User: The target is a flavin reductase from Micromonosporaceae, possibly one domain of it.
Target sequence: MIGREERWRRHVPVRPSYRCRACGLDWPCPDGRLALLIGFRGSRVGLMVYLGSHLARALQELPEVPPTLLVGRFLHWVPRRR
Starting antibody, heavy and light variable domains: VH: EVQLVESGGGVVQPGGSLRLSCVASGFTVSKSWMNWVRQAPGKGLEWVAFVGIDESSKYYAESVRGRFTISRDDSKNTVFLQMDSLRPEDTAIYYCAKNDDDDDGEYDTPVFAHWGQGTLVTVSS VL: QSALTQPASVSGSPGQSITISCTGTSSDVRSLRFLSWYRQHPGEAPKAIIFDVSKRPSGISNRFSGSKFGNTASLTISGLQAEDEADYYCAARLSGSKYLFGGGTKVTVL

Folding the sequences together gives this model.
Amino acid sequence: MIGREERWRRHVPVRPSYRCRACGLDWPCPDGRLALLIGFRGSRVGLMVYLGSHLARALQELPEVPPTLLVGRFLHWVPRRR
Amino acid sequence: EVQLVESGGGVVQPGGSLRLSCVASGFTVSKSWMNWVRQAPGKGLEWVAFVGIDESSKYYAESVRGRFTISRDDSKNTVFLQMDSLRPEDTAIYYCAKNDDDDDGEYDTPVFAHWGQGTLVTVSS
Amino acid sequence: QSALTQPASVSGSPGQSITISCTGTSSDVRSLRFLSWYRQHPGEAPKAIIFDVSKRPSGISNRFSGSKFGNTASLTISGLQAEDEADYYCAARLSGSKYLFGGGTKVTVL
């Protein structure tokens, strides 16, 4: 039942603004964070690699934003699990 | 070939209601971020409302919050602005506006690239 | 109050250059990374003339240029012509997909 219309409602970043495609908030948005935690459950490393790939691109595309703010926005929201 | 055509403006008394329509062609509204922007006579531009691709994502200027509702009908490729509890300061030309985006939904340039001609709303006794 | 401040009017003679400023005063507009400029002739809808601070949409004359320094963006119109007489607005994206317009600047060609 997954059609092309469901693809458009997924909370993924658009370039170069890195807003969420679905909702227009800064990505990762609240709903996007929840979806990522569910989708990457059991693989914190996989999630960090995924977020890091977007962060690397965003650092180049948003050069006026301080890097520490982008790192915080993209990575530091991820819960630690022990 | 992107076109936006607003309609539904008119004269209404304070406290009244109007529903504006923005019919789109040349793109699909359900795959775009859509906005309403207004301009009071002789005044500047004021952003009013936003609807995301996820239609539950709706944001409003504080001046209209709680009185205006943005929505869309995807089968008609149309965006609406329901305006309730209208006040004289809501008198304005209302424009529908679209951000610049690509067909694949991977890029967005934060700019209002396409505007309709506007529809006039007059709130007076 | 608008957090994007523009002068109310600017004038110049044909062939001269003029500059319109747009200053951000809140933390949400401090960077001006995606600032855009719109021209509006009387009775018409606004038209985007600059995006991303300094880029021109297709079909916009290279007489229009944009820049920024600190919290101030600038639109420069070189080789001023009669058709440049219009209202000009800057706009910035805020968080939460909101937009903010400057108060507008009327350009008069003398």
Structures and outcomes alike come from a structure prediction model, not from measurement, so real binding may differ. Residues are numbered sequentially along each chain. Take a first variant with two heavy-chain changes, p.Ser57Asn in CDR-H2 and p.Pro110Val in CDR-H3. Ser57 packs against the target's Cys23, and Pro110 lightly contacts its Ser17 and Arg19. If we make both, do we lose affinity?

Expert: Yes, predicted affinity falls, and the starting design stays the incumbent. Neither new side chain settles into a reliable position. Asparagine is bulkier and more polar than serine, which may suit the spot beside Cys23 poorly, but the two changes can't be separated here.

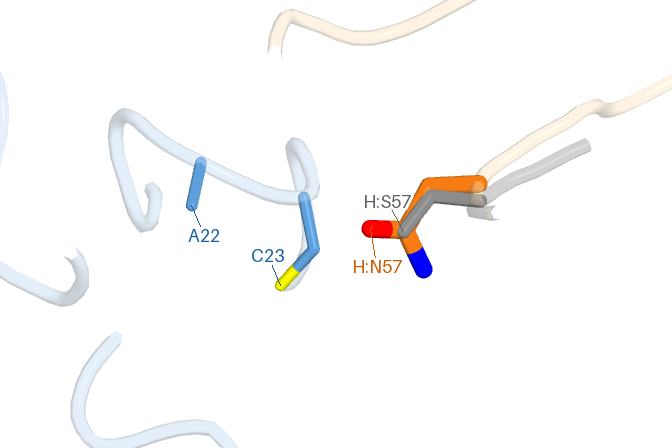
Heavy p.Ser57Asn near the target's Ala22 and Cys23, with the old side chain in gray, the new one in orange and the target's residues in blue. In every panel, a dashed line is a polar contact in that particular model; the text follows the consensus of the predictions, so the two can differ.

User: Heavy Phe50, in CDR-H2, makes only slight contact with the target's Cys23 and Gly24. Is the p.Phe50Ile variant a poorer binder of the target than the incumbent?

Expert: Yes, a much poorer binder by prediction, so Phe50 stays. The model can't place Ile50 with confidence. Isoleucine keeps the greasy character but loses the aromatic ring, which may matter. Such light contacts don't by themselves explain so large a drop.

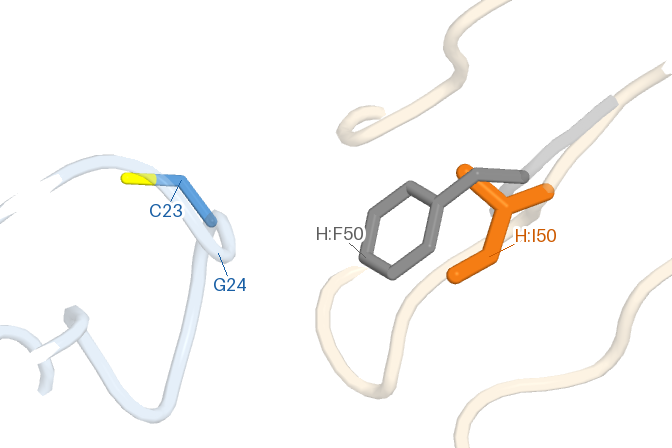
Heavy p.Phe50Ile beside the target's Cys23 and Gly24.

User: Next, two heavy-chain changes together: p.Gly52Arg in CDR-H2, where the glycine just grazes the target's Ala22, and p.Tyr107Gln in CDR-H3, where the tyrosine packs on the target's Arg15. Would this variant bind the target weaker than the incumbent, or stronger?

Expert: Much weaker, most likely, and neither change is kept. Both new residues lack a dependable placement. Arg52 brings a long, charged side chain to a place that held none, close to the target's Arg21, so crowding or repulsion is plausible. Gln107 also gives up an aromatic ring, and the pair doesn't show which change costs more.

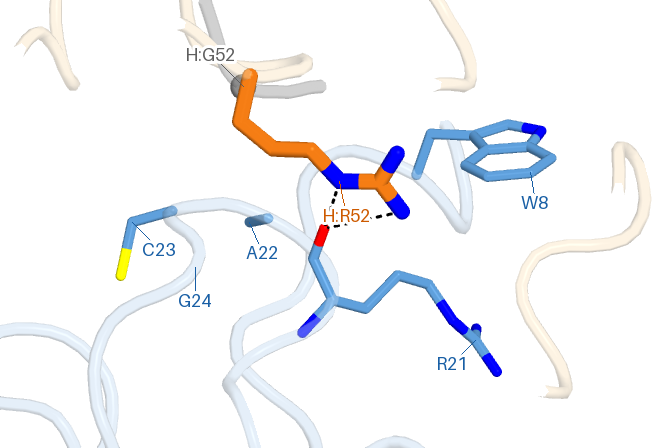
Heavy p.Gly52Arg among the target's Trp8, Arg21, Ala22, Cys23 and Gly24.

User: Heavy Tyr59, in CDR-H2, uses its side chain to hydrogen-bond to the backbone of the target's Cys23 and also packs on Leu25. Light Ser97, in CDR-L3, hydrogen-bonds to the backbone of Gly24 and packs there. Could you say whether heavy p.Tyr59Arg with light p.Ser97Arg is a favourable change for binding the target?

Expert: No, it is strongly unfavourable in the prediction, and the incumbent is unchanged. The model finds no trustworthy position for either arginine. Two more positive charges near a target surface that already carries Arg19 and Arg21 are a likely problem, though the blame can't be divided between them.

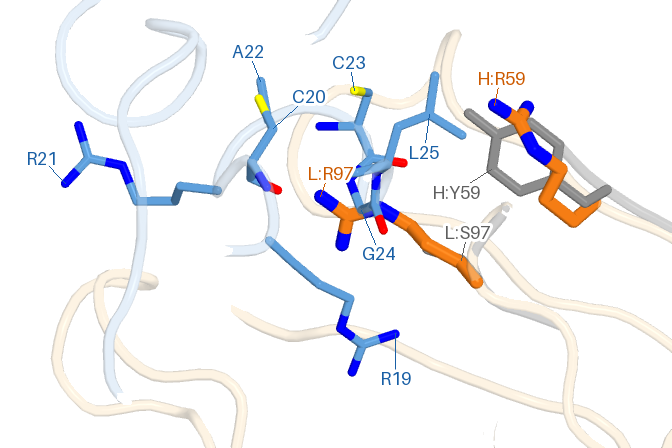
Light p.Ser97Arg and heavy p.Tyr59Arg, with the variant laid onto the earlier design's pose, near the target's Arg19 to Leu25.

User: Back to heavy Ser57, which packs on the target's Cys23, and heavy Tyr107, which packs on Arg15. Does a variant with p.Ser57Ile and p.Tyr107Pro bind the target more tightly than the incumbent does?

Expert: No, far less tightly, as modelled, so both original residues remain. Neither replacement has a well-defined place at the interface. Proline removes the tyrosine's aromatic ring and stiffens the loop, which may contribute. Whether Ile57 does harm as well is left open.

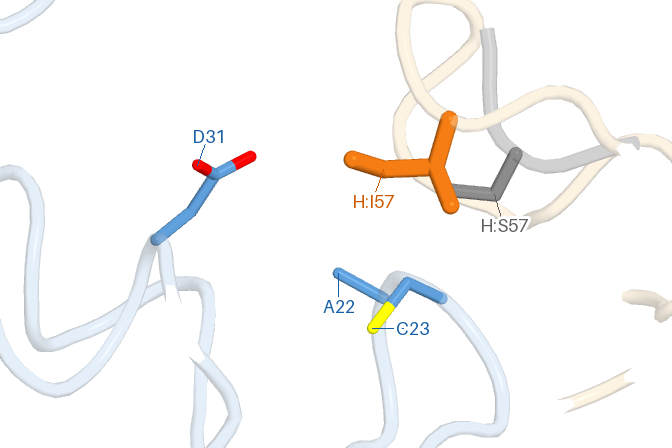
Heavy p.Ser57Ile near the target's Ala22, Cys23 and Asp31.

User: Heavy Ile53, in CDR-H2, packs on the target's Trp8 and Arg21 and pairs backbone to backbone with Ala22. Heavy Asp103, in CDR-H3, has only a glancing contact with Trp8. If we make p.Ile53Leu and p.Asp103Arg, do we lose affinity?

Expert: No, predicted affinity is roughly kept, but with no gain the incumbent stays as it is. Leu53 holds the same contacts and also packs on Ala22, while Arg103 still only brushes Trp8. Leucine and isoleucine are similar in size and greasiness, which probably explains the tolerance at 53.

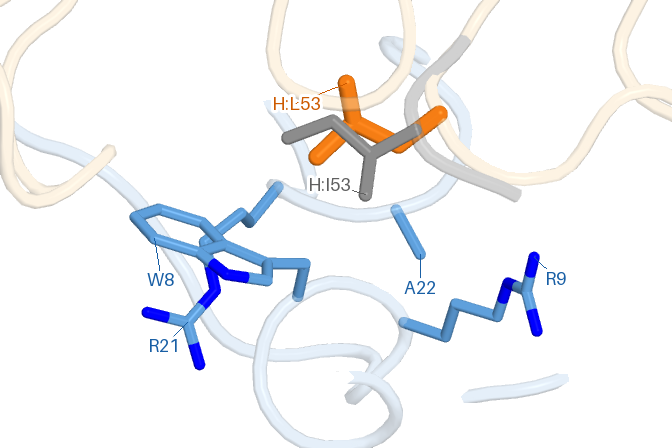
Heavy p.Ile53Leu with the target's Trp8, Arg9, Arg21 and Ala22.

User: On the light chain, Arg33 in CDR-L1 hydrogen-bonds through its side chain to the backbone of the target's Glu61 and packs on Glu64. Is the p.Arg33Tyr variant a poorer binder of the target than the incumbent?

Expert: No, a roughly equivalent binder by prediction, and Arg33 is retained. Tyr33 packs on the target's Val65 instead, while heavy Lys31 and Ile53 lose their packing on Trp8. Tyrosine's ring can make greasy contacts in place of arginine's polar ones, which may offset part of the loss.

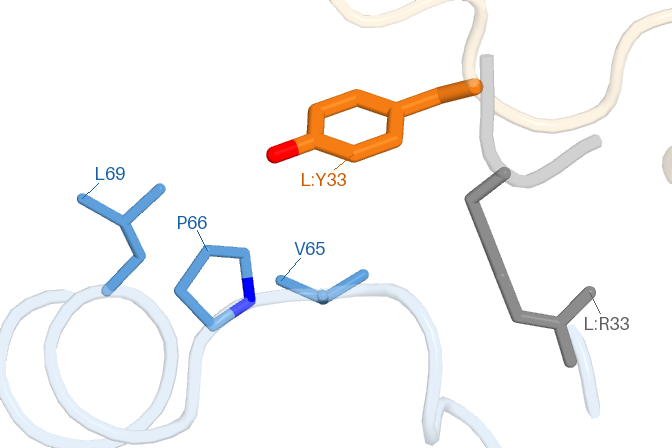
Light p.Arg33Tyr, with the old binder laid onto the new pose, near the target's Val65, Pro66 and Leu69.

User: Now heavy p.Lys31Gln in CDR-H1 with light p.Phe34Tyr in CDR-L1. Lys31 packs on the target's Trp8, and Phe34 packs on Pro16, Ser17 and Leu62. Would this variant bind the target weaker than the incumbent, or stronger?

Expert: Weaker, most likely, so neither is adopted. The model is unsure where both new side chains sit. Tyr34 adds a polar hydroxyl where phenylalanine met a partly greasy patch, a possible cost, but Gln31 could equally be responsible.

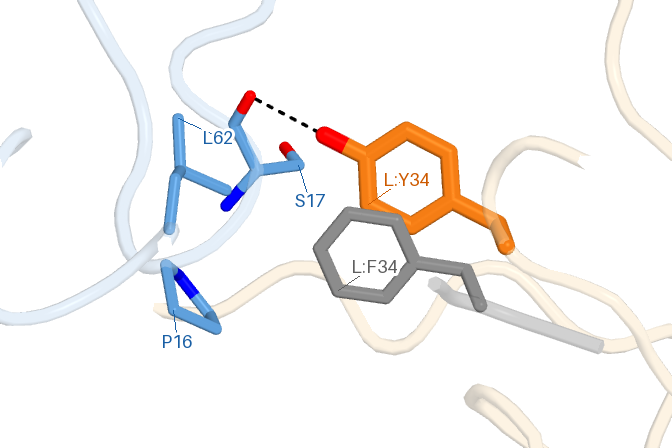
Light p.Phe34Tyr beside the target's Pro16, Ser17 and Leu62.

User: Heavy Gly52 again, with its slight touch on the target's Ala22. Could you say whether p.Gly52Ala, made alone, is a favourable change for binding the target?

Expert: Yes, it is predicted to be favourable, and the incumbent now carries Ala52. The alanine packs on the target's Cys23. A single small, nonpolar methyl group probably adds contact without the bulk or charge of an arginine.

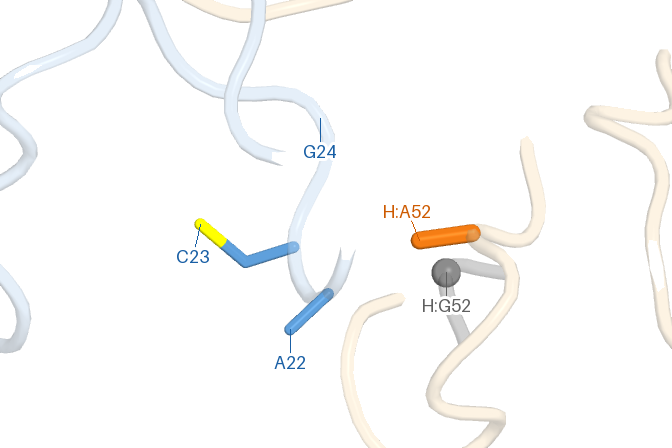
Heavy p.Gly52Ala near the target's Ala22, Cys23 and Gly24.

User: With Ala52 in place, consider heavy p.Ser30Asn in CDR-H1 and light p.Asp52Gly in CDR-L2. Neither original residue has a lasting contact with the target. Does this variant bind the target more tightly than the incumbent does?

Expert: No, less tightly in the prediction, and both are dropped. The new residues make no steady contact either. Elsewhere, heavy Asn99 and light Tyr99 lose their hydrogen bonds to the target's Arg19, which is in keeping with weaker binding. The contacts don't show how either change would cause that.

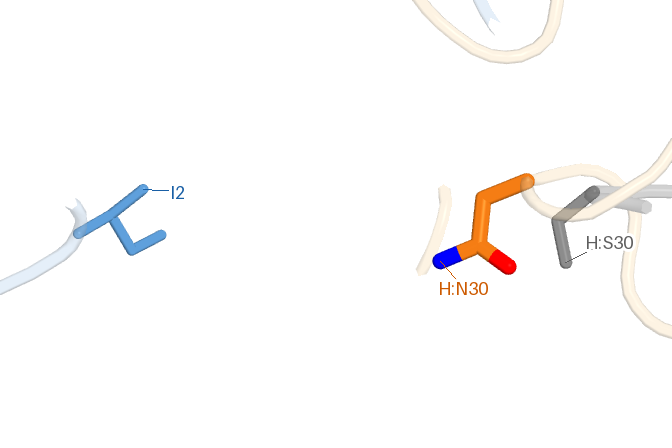
Heavy p.Ser30Asn, drawn with the target's Ile2.

User: Two heavy-chain changes next: p.Ser57Phe, where serine packs on the target's Cys23, and p.Asp103Glu, where aspartate barely reaches Trp8. If we make them, do we lose affinity?

Expert: No, we should gain it, and both changes join Ala52 in the incumbent. Phe57 packs on His11 as well as Cys23, Glu103 lightly meets Arg21, and heavy Trp33 now also packs on Cys20. A large aromatic side chain offers more surface than serine, so Phe57 is a plausible source of the gain, though Glu103 arrives with it.

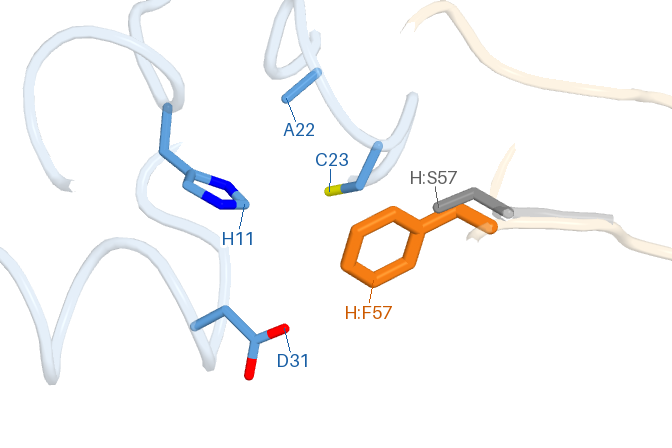
Heavy p.Ser57Phe with the target's His11, Ala22, Cys23 and Asp31.

User: In this incumbent, heavy Trp33 in CDR-H1 packs on the target's Arg19, Cys20, Arg21 and Gly24, and its side chain hydrogen-bonds to the backbone of Arg21. Light Arg93 in CDR-L3 forms a salt bridge with Asp26 and hydrogen-bonds to the backbone of Gly24, but packs against the like-charged Arg19. Is the variant with heavy p.Trp33Phe and light p.Arg93Tyr a poorer binder of the target?

Expert: No, it is a better binder by prediction, and both changes carry forward. Phe33 keeps only the packing on Arg19 and Gly24. Tyr93 still packs on Arg19 and hydrogen-bonds to Asp26, while the backbones of heavy Gly105 and Asp108 gain hydrogen bonds to Arg21 and Ser17. Removing a positive charge from beside Arg19 may help, but the two changes aren't separated.

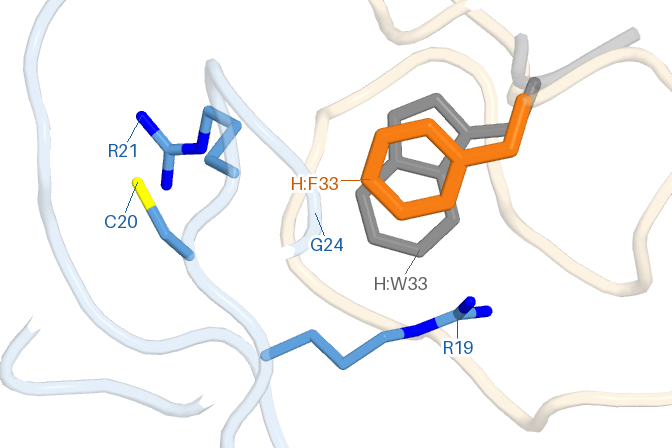
Heavy p.Trp33Phe with the target's Arg19, Cys20, Arg21 and Gly24.

User: Heavy Tyr59 still hydrogen-bonds to the backbone of the target's Cys23 and packs on Leu25. Would the p.Tyr59Leu variant bind the target weaker than the incumbent, or stronger?

Expert: Weaker, most likely, so Tyr59 stays. Leu59 has no steady contact with the target, and its side chain can't form the tyrosine's hydrogen bond. Heavy Gly105 and Asp108 and light Tyr93 also lose hydrogen bonds. New packing on Arg21 and Arg19, and a salt bridge from light Lys68 to Glu64, don't appear to make up for it.

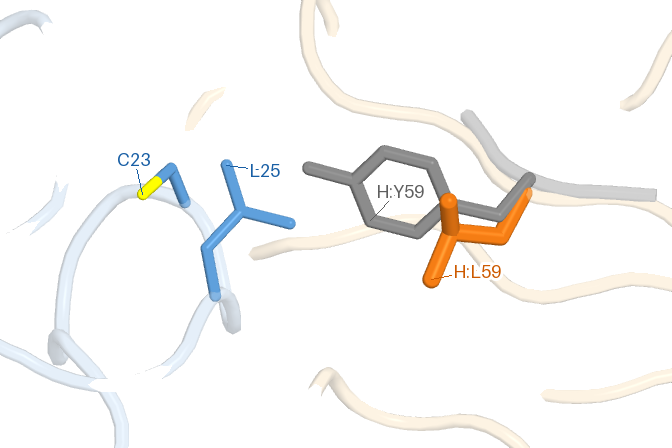
Heavy p.Tyr59Leu near the target's Cys23 and Leu25.

User: Heavy Pro110, in CDR-H3, now packs on the target's Ser17 and Arg19. Could you say whether p.Pro110Asp is a favourable change for binding the target?

Expert: No, it is predicted to be strongly unfavourable, and Pro110 is kept. Asp110 does form a salt bridge with Arg19, but the contact with Ser17 goes, as do the packing of heavy Lys31 and Ile53 on Trp8 and the hydrogen bond from heavy Asn99 to Arg19. Proline's rigidity may matter to the loop, though the contacts don't fully account for so large a fall.

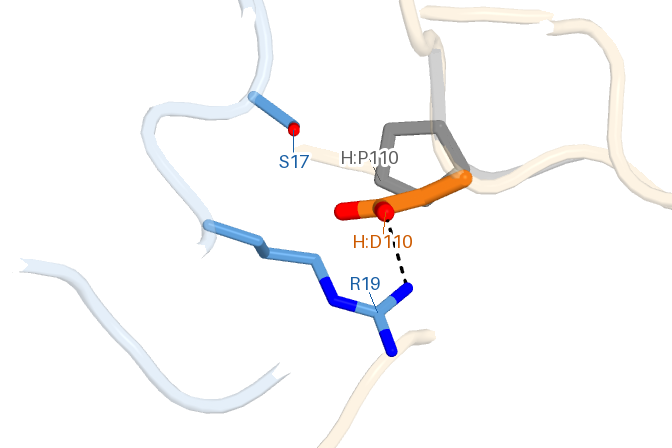
Heavy p.Pro110Asp with the target's Ser17 and Arg19.

User: Light Tyr99, in CDR-L3, hydrogen-bonds to the target's Arg19. Does the p.Tyr99Arg variant bind the target more tightly than the incumbent does?

Expert: No, about as tightly in the model, so Tyr99 remains. Arg99 loses the hydrogen bond and sits close to Arg19 with the same charge. That would be expected to cost something, and the contacts don't show what compensates.

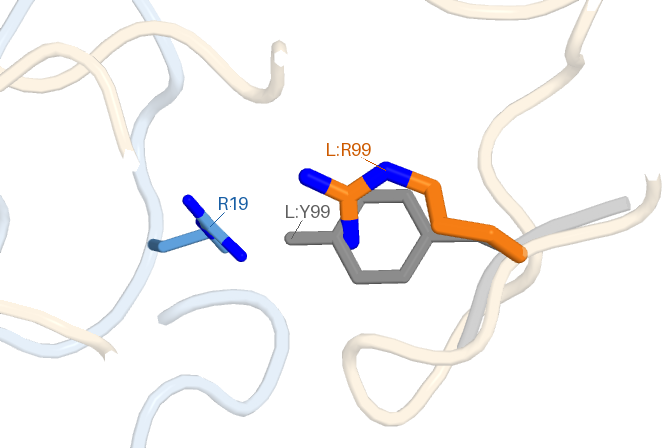
Light p.Tyr99Arg beside the target's Arg19.

User: Which design is best overall, then?

Expert: The incumbent carrying heavy Phe33, Ala52, Phe57 and Glu103 with light Tyr93. It is predicted to bind far better than the starting antibody.
Best design, heavy and light variable domains: VH: EVQLVESGGGVVQPGGSLRLSCVASGFTVSKSFMNWVRQAPGKGLEWVAFVAIDESFKYYAESVRGRFTISRDDSKNTVFLQMDSLRPEDTAIYYCAKNDDDEDGEYDTPVFAHWGQGTLVTVSS VL: QSALTQPASVSGSPGQSITISCTGTSSDVRSLRFLSWYRQHPGEAPKAIIFDVSKRPSGISNRFSGSKFGNTASLTISGLQAEDEADYYCAAYLSGSKYLFGGGTKVTVL

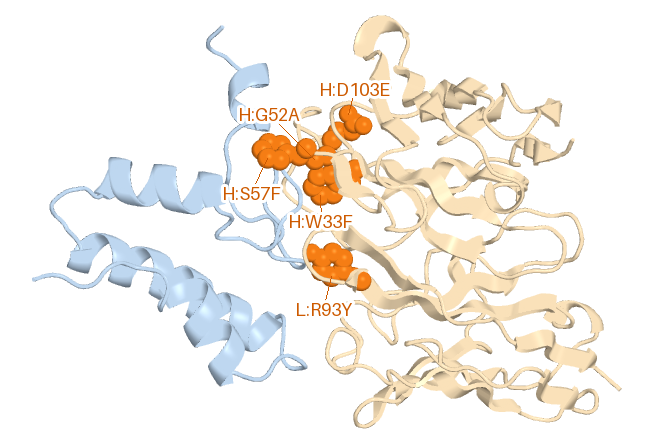
The whole complex, target in pale blue and binder in pale orange, with the side chains that differ from the start shown as orange spheres.

User: What does this target want from a binder?

Expert: The predictions favor a heavy-chain CDR-H2 that lies snugly along the target's Ala22 to Leu25. Position 52 wants something very small: alanine helps on its own, while arginine appears only in a much weaker pair. Position 57 seems to welcome a broad aromatic, since phenylalanine reaches His11 and Cys23, whereas asparagine and isoleucine appear in losing pairs; each was tried with a partner, so this is tentative. Position 59 wants tyrosine, for both its hydrogen bond and its packing, and position 50 wants phenylalanine. Position 53 should be greasy, and leucine seems to serve about as well as isoleucine.

In CDR-H3, proline at 110 looks worth keeping, and an added salt bridge doesn't rescue its loss. Tyrosine at 107 is probably best left alone, though both replacements came with other changes. Asp108 forms a salt bridge with the target's Arg19, a sensible match of charges that no variant tests.

On the light chain, Tyr93 can meet both Arg19 and Asp26, and Phe34 suits the patch of Pro16, Ser17 and Leu62, again with doubt because each was changed alongside another residue. Positions 33 and 99 are more forgiving.

What to avoid, on these predictions, is bulk or charge at 52, loss of the aromatic rings at 50 and 59, and casual addition of arginine near Arg19 and Arg21. That last caution isn't absolute, since arginine at light 99 is tolerated.